# A nanobody against an ArsR family regulator

The surface this nanobody covers is a helical stretch near the C-terminus of its target, together with a short loop from earlier in the chain. It mixes charged and polar side chains with exposed leucines. The target is an ArsR family transcriptional regulator from Bacillota, possibly one domain of the full protein.

Target sequence: MASDIWVMQAEIFKAVGHPTRVRIVESLRDGERCVCEIMAELELEQSNVSQHLAVLKKAGILGSRKDGMKMMYWVRQDAAFRMLDHAREILLQQAHERLELLNQ

Starting nanobody: QVQLQESGGGLVQAGGSLRLSCAASGSDVSRNPVTWYRQAPGKQREWVATMFSTGKLLYASSVEGRFTLSRDNAKNTVYLQMNSLKPEDTAVYYCNLLRGWREYWGQGTQVTVSS

Numbering runs sequentially along each chain rather than following an antibody scheme. All structures and outcomes here are computed predictions, and none has been checked by experiment. Each round mutates the reference, the best design so far, and is compared with it.

## Round 1: P33A, S53T, W101L

With P33A, S53T and W101L together, the modelled interaction gets weaker. In the reference, Pro33 of CDR1 rests against the target's Arg88 and Leu92, Ser53 of CDR2 hydrogen-bonds to its Glu89, and Trp101 of CDR3 lies against its Arg88 and Leu91. The variant cannot be placed reliably. Shrinking two rings plausibly removes useful packing, but the three effects cannot be separated. The starting design remains the reference.

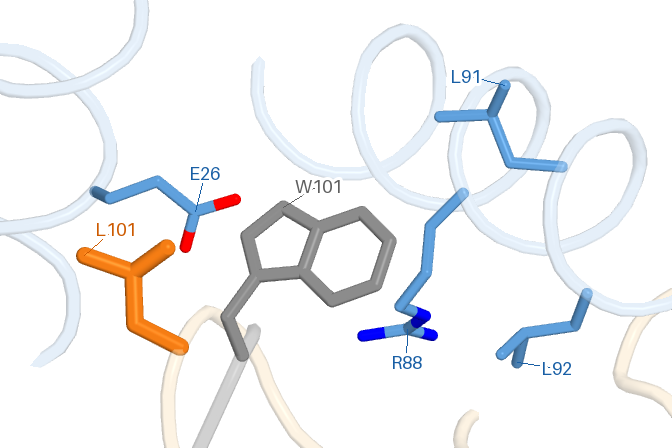
W101L, overlaid on the reference pose near Arg88, Leu91 and Leu92, with the old side chain gray, the new one orange and target residues blue. Each close-up shows one of several predicted models, with close polar atoms joined by dashes; the text counts only contacts that most of the models share.

## Round 2: S53G, R99K, G100D

The combination of S53G, R99K and G100D is far inferior by the score and is dropped. Arg99 in CDR3 normally reaches the target's loop, forming a salt bridge with Asp30 while touching Arg29 and hydrogen-bonding to its backbone. Next door, the backbone of Gly100 bonds to the target's Arg88. The mutations alter both positions and remove the Ser53 hydroxyl, and with no trustworthy pose, any of them could be responsible.

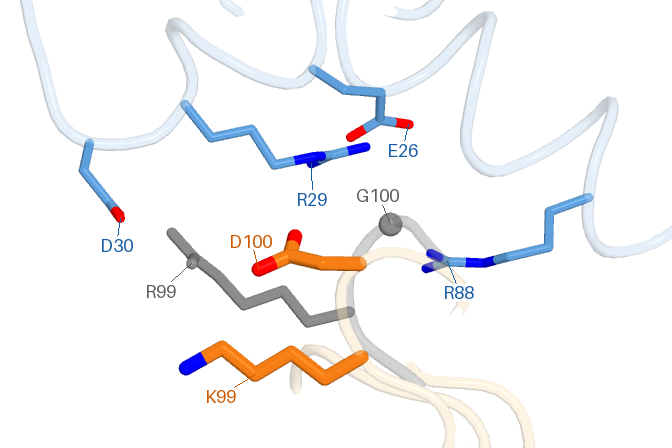
G100D and R99K, with the target's Glu26, Arg29, Asp30 and Arg88.

## Round 3: R31Y, T50E, L58Y

Together, R31Y, T50E and L58Y are expected to help, and all three enter the reference. Arg31 in CDR1 had a salt bridge with the target's Asp78 but sat close to the like-charged Arg82. Tyr31 gives up that bridge, lies against Arg82 and adds a backbone hydrogen bond to Arg88, perhaps exchanging repulsion for packing.

In CDR2, Thr50 had no consistent contact, whereas Glu50 hydrogen-bonds to the target's His96. Tyr58 touches that histidine as Leu58 did, and the binder's Phe52 now reaches it too. Meanwhile, the binder's Leu98 loses touch with Leu92. The credit belongs to the set as a whole.

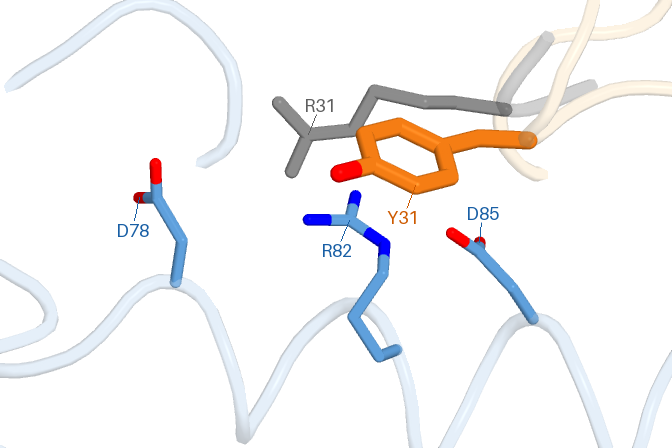
R31Y, with the target's Asp78, Arg82 and Asp85.

## Round 4: Y58L

Reverting one position with Y58L makes the modelled interaction much weaker, so Tyr58 stays. Its ring lies against the target's His96, and with leucine the complex no longer settles into a credible arrangement. A flat aromatic face probably suits the imidazole better. Yet Leu58 made this contact in the starting design, so the need for tyrosine seems to depend on the mutations that arrived with it.

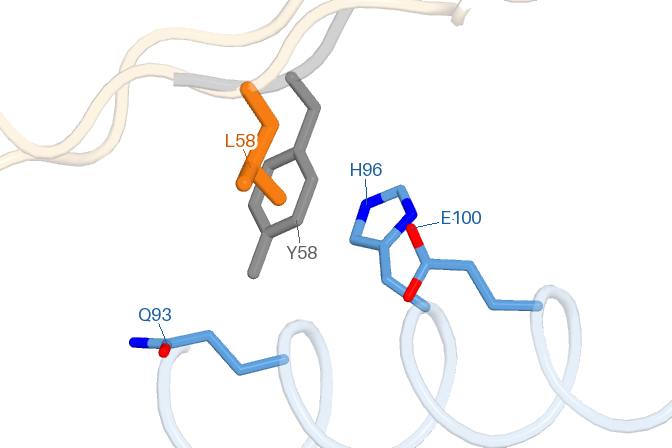
Y58L, with the target's Gln93, His96 and Glu100.

## Round 5: F52R, T54I, K56R

The CDR2 mutations F52R, T54I and K56R are expected to hurt badly and are discarded. Phe52 covers the target's Glu89, Leu92, Gln93 and His96, while Thr54 only grazes Glu89 and Lys56 has no lasting contact in this reference. Putting a charge against Leu92 is the most obvious suspect, though the mutations are not isolated and the new pose is too uncertain to interpret.

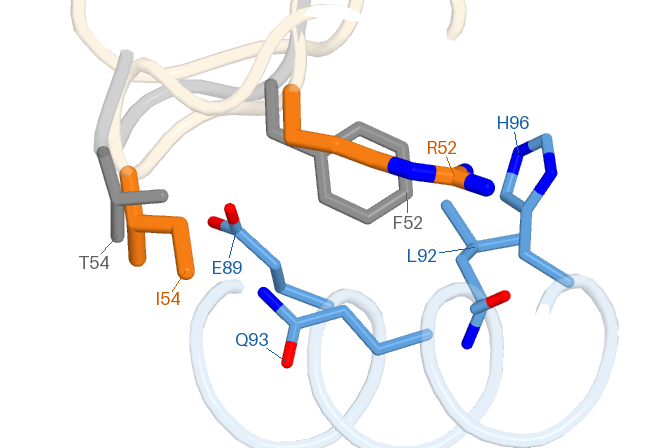
F52R and T54I, overlaid on the reference pose beside the target's Glu89, Leu92, Gln93 and His96.

## Round 6: R99H

R99H comes out about level by the score, and the reference keeps Arg99. Histidine still lies against the target's Arg29 and replaces the salt bridge to Asp30 with a hydrogen bond, although the bond to the Arg29 backbone goes. Since histidine is mostly neutral, a full positive charge appears dispensable here.

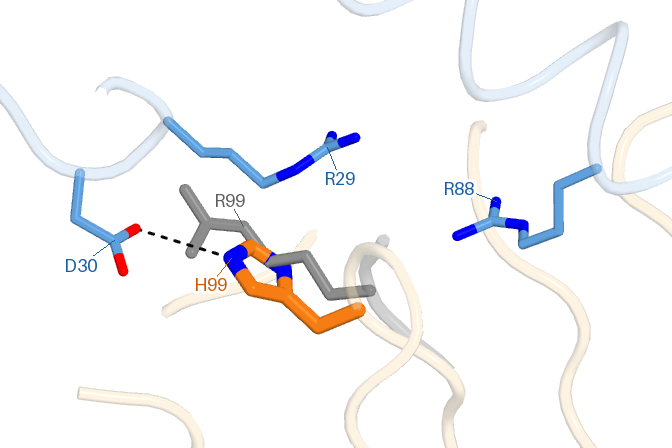
R99H, with the target's Arg29, Asp30 and Arg88.

## Round 7: G100K

With G100K, the modelled interaction becomes far weaker, and glycine is retained. Gly100 uses its backbone to hydrogen-bond to the target's Arg88, and the lysine variant finds no dependable pose. Any side chain might crowd this spot or disfavor a turn that glycine adopts easily. Lysine would also bring positive charge toward the target's arginines.

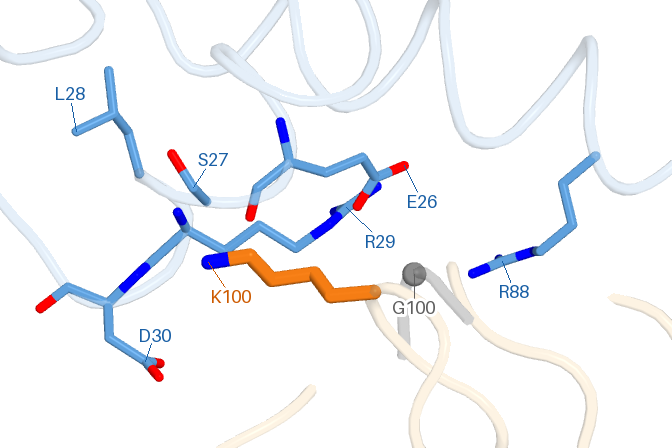
G100K, overlaid on the reference pose near the target's Glu26, Arg29, Asp30 and Arg88.

## Round 8: F52L, T54F, W101G

Combining F52L, T54F and W101G gives a design that is far inferior by the score and is set aside. The mutations trim the side chain over the target's Leu92, add bulk near Glu89 and remove the indole that covers Arg88 and Leu91. Losing that whole ring seems likely to be costly, but the prediction offers no firm geometry for apportioning the damage.

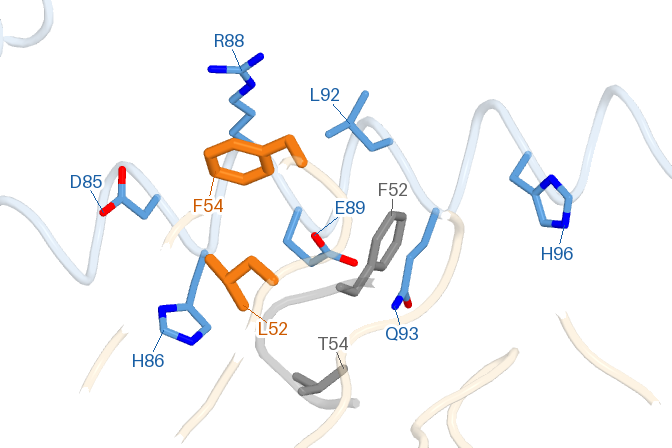
F52L and T54F, with the target's Glu89, Leu92, Gln93 and His96 among the surrounding residues.

## Round 9: S53P, T54F, G100N

S53P, T54F and G100N are jointly expected to hurt a great deal, and none is kept. Proline removes the Ser53 hydroxyl that bonds to the target's Glu89 and constrains CDR2, right beside a bulky new phenylalanine. Asparagine replaces the glycine that bonds to Arg88. The binder's placement becomes uncertain, as in both earlier variants lacking Gly100, although either CDR2 mutation could contribute.

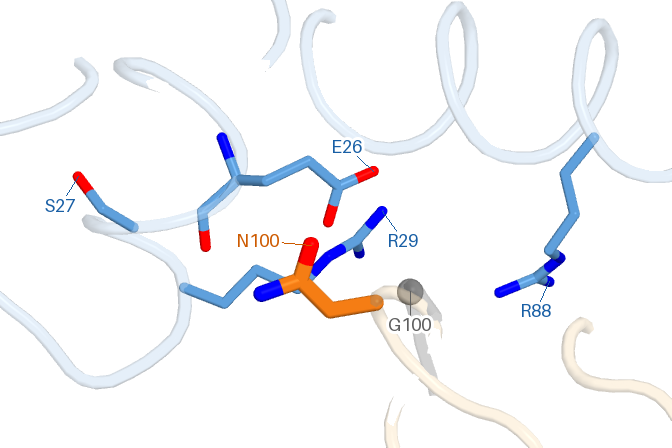
G100N, overlaid on the reference pose near the target's Glu26, Ser27, Arg29 and Arg88.

## Round 10: F52L, Y58L, W101Y

When F52L, Y58L and W101Y are combined, the modelled interaction weakens sharply, and the reference stands. Two rings that touch the target's His96 disappear, and the ring against Arg88 and Leu91 shrinks. No convincing complex emerges. Y58L was enough for a comparable loss in round 4, so this says little about the other two mutations.

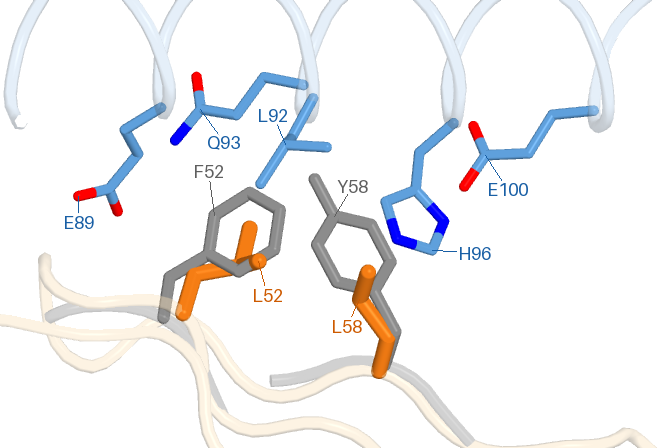
F52L and Y58L, overlaid on the reference pose beside the target's Glu89, Leu92, Gln93 and His96.

## Round 11: L98S

On its own, L98S is far inferior by the score, so Leu98 remains. This CDR3 residue meets the target's Arg88 through both packing and a backbone hydrogen bond. Serine could in principle keep the backbone bond, yet the variant has no well-defined pose. That suggests the nonpolar side chain matters, either by covering the arginine or by supporting the shape of CDR3.

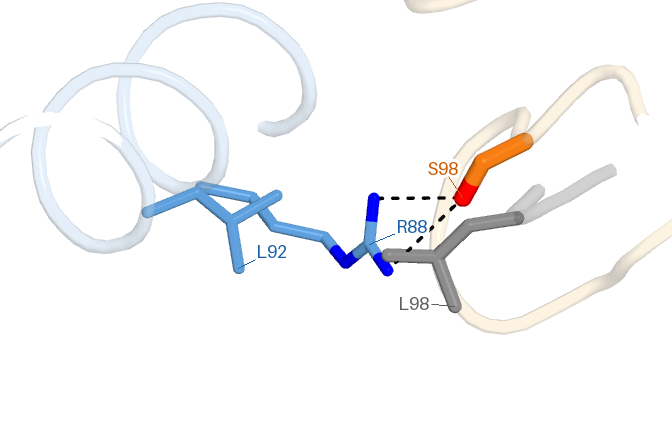
L98S, with the target's Arg88 and Leu92.

## Round 12: R99K

The charge-preserving mutation R99K is expected to hurt severely and is rejected. Arg99 engages the target's Arg29 and Asp30, but with lysine the binder cannot be positioned with any certainty. Since histidine was tolerated, charge does not explain the pattern. Arginine and histidine both have flat, nitrogen-bearing groups that can lie against one residue while bonding to another, which lysine's compact amine may be unable to do.

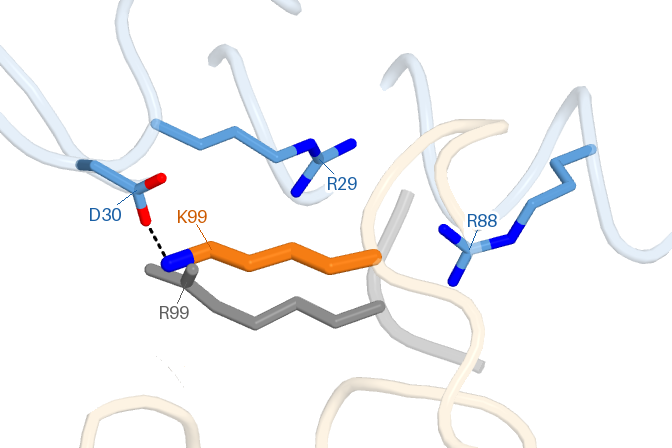
R99K, with the target's Arg29, Asp30 and Arg88.

## Round 13: W101Y

Exchanging aromatics with W101Y leaves the modelled interaction much weaker, and Trp101 is kept. The indole spans the target's Arg88 and Leu91, while the tyrosine variant yields no reliable arrangement. Aromatic character alone is apparently insufficient. The broader double ring may be needed to cover both the arginine and the leucine.

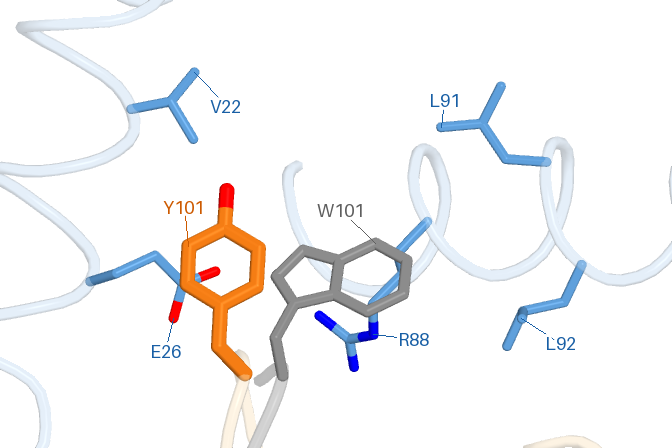
W101Y, with the target's Val22, Glu26, Arg88, Leu91 and Leu92.

## Round 14: Y31F

Y31F is expected to make little difference, and the reference retains tyrosine. Phe31 keeps both the contact with the target's Arg82 and the backbone hydrogen bond to Arg88. Neither calls for a hydroxyl, so the ring appears to be the useful part of this side chain.

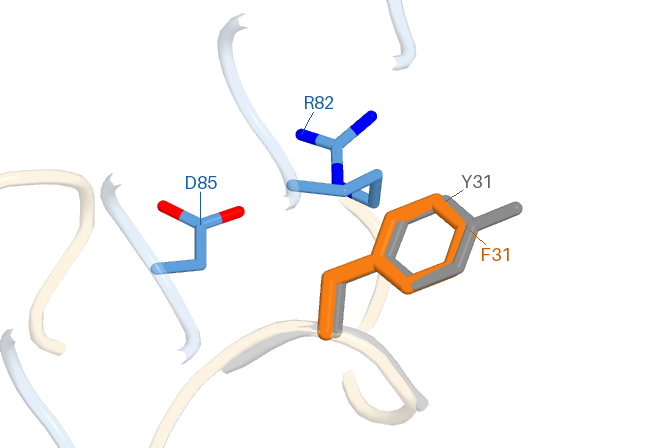
Y31F, with the target's Arg82 and Asp85.

## Round 15: F52L

Taken alone, F52L is superior by the score and joins the reference. Leu52 still sits against the target's Glu89, Leu92 and Gln93 but no longer reaches His96, which the binder's Trp47, Glu50 and Tyr58 already attend. The contacts do not explain the gain, though a smaller nonpolar side chain may fit more comfortably. The losses in rounds 8 and 10 therefore probably came from the accompanying mutations.

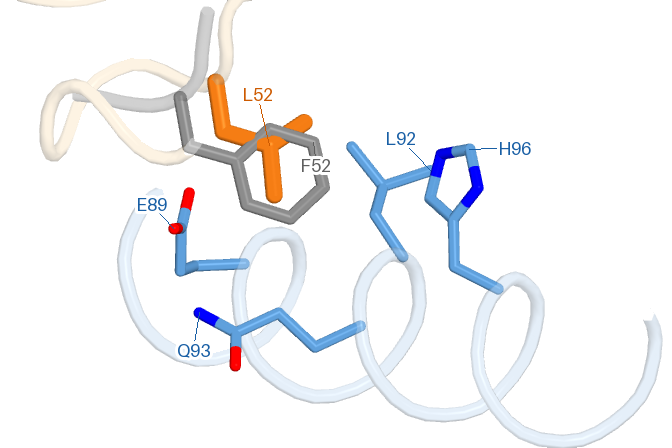
F52L, with the target's Glu89, Leu92, Gln93 and His96.

## Round 16: W101N

With W101N, the design is far inferior by the score, so tryptophan stays. Asn101 gives up the target's Arg88 and Leu91 and merely brushes Glu26. Elsewhere, the binder's Tyr31 loses its backbone bond to Arg88, and Arg99 loses its bond to the Arg29 backbone. The indole thus seems to steady neighboring interactions as well as make its own.

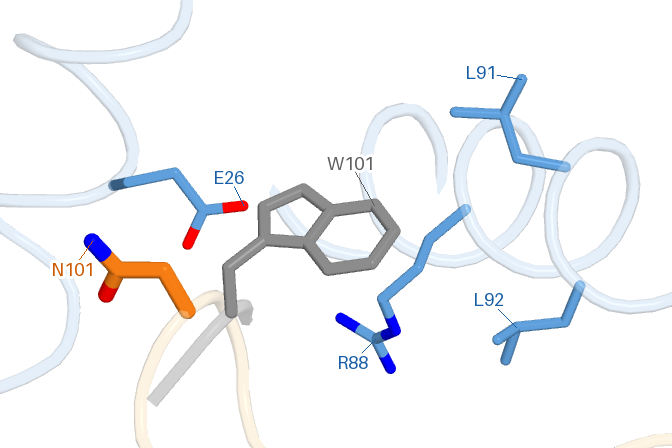
W101N, with the target's Glu26, Arg88, Leu91 and Leu92.

## Round 17: S53L

S53L makes the modelled interaction stronger and is carried forward. Ser53 offered a hydrogen bond to the target's Glu89. Leu53 instead nestles against Asp85, His86 and Glu89 and bonds to Glu89 through its backbone, and the neighboring Thr54 gains a backbone bond to the same glutamate. The likely benefit is broader coverage of the helix while the carboxylate still has partners. Even polar residues offer carbon surfaces for a leucine to rest on.

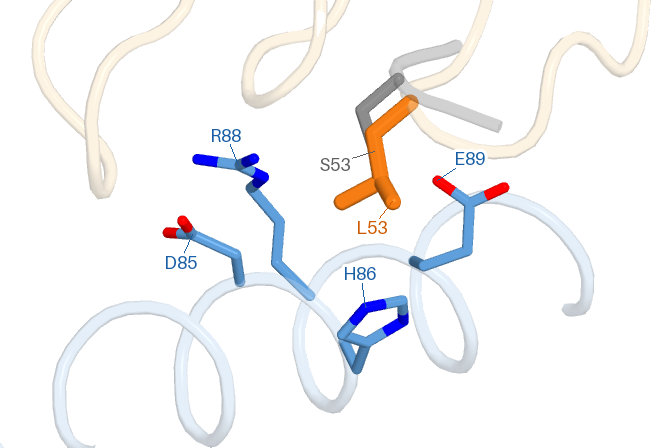
S53L, with the target's Asp85, His86, Arg88 and Glu89.

## Round 18: T54F, Y58L, R99E

T54F, Y58L and R99E together are expected to hurt greatly and are not adopted. Thr54 now touches the target's Glu89 and bonds to it through both side chain and backbone, and phenylalanine has no hydroxyl to offer. Y58L again removes the ring from His96, while R99E would put a negative charge beside Asp30. Each is a plausible liability, and the unresolved pose cannot distinguish among them.

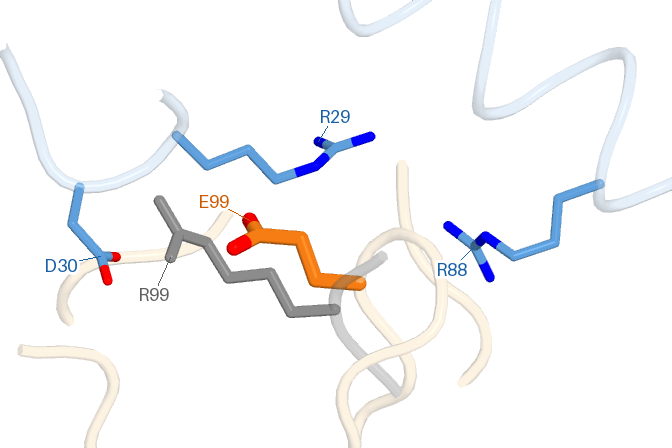
R99E, with the target's Arg29, Asp30 and Arg88.

## What the predictions favor

The best design is the reference from round 17, carrying R31Y, T50E, F52L, S53L and L58Y. Its interface is confidently predicted, and it is far superior to the start by the score.

Final nanobody: QVQLQESGGGLVQAGGSLRLSCAASGSDVSYNPVTWYRQAPGKQREWVAEMLLTGKLYYASSVEGRFTLSRDNAKNTVYLQMNSLKPEDTAVYYCNLLRGWREYWGQGTQVTVSS

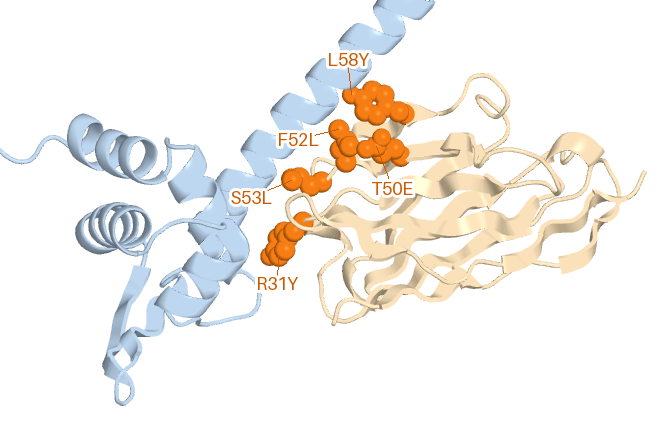
The final complex, with the target pale blue, the binder pale orange and side chains that differ from the start as orange spheres.

The predictions favor a binder that surrounds the target's Arg88 with nonpolar side chains and backbone hydrogen bonds. In CDR3, that means leucine at 98, glycine at 100 and tryptophan at 101, with the indole also covering Leu91. In CDR1, Pro33 meets Arg88 and Leu92, though it is never tested alone, and either tyrosine or phenylalanine at 31 suits Arg82. For the target's Arg29 and Asp30, position 99 does best with arginine or histidine.

Along the helix, leucines at binder positions 52 and 53 are preferred, with Thr54 and the CDR2 backbone supplying hydrogen bonds to Glu89. The target's His96 is served by Tyr58, alongside Glu50 and the framework's Trp47, whose individual contributions are untested.

The mutations to avoid are smaller residues at 101, serine at 98, lysine at 99 and a return to leucine at 58 in this setting. Every replacement of Gly100 and every variant containing T54F also scores poorly, although among these only G100K is tested alone.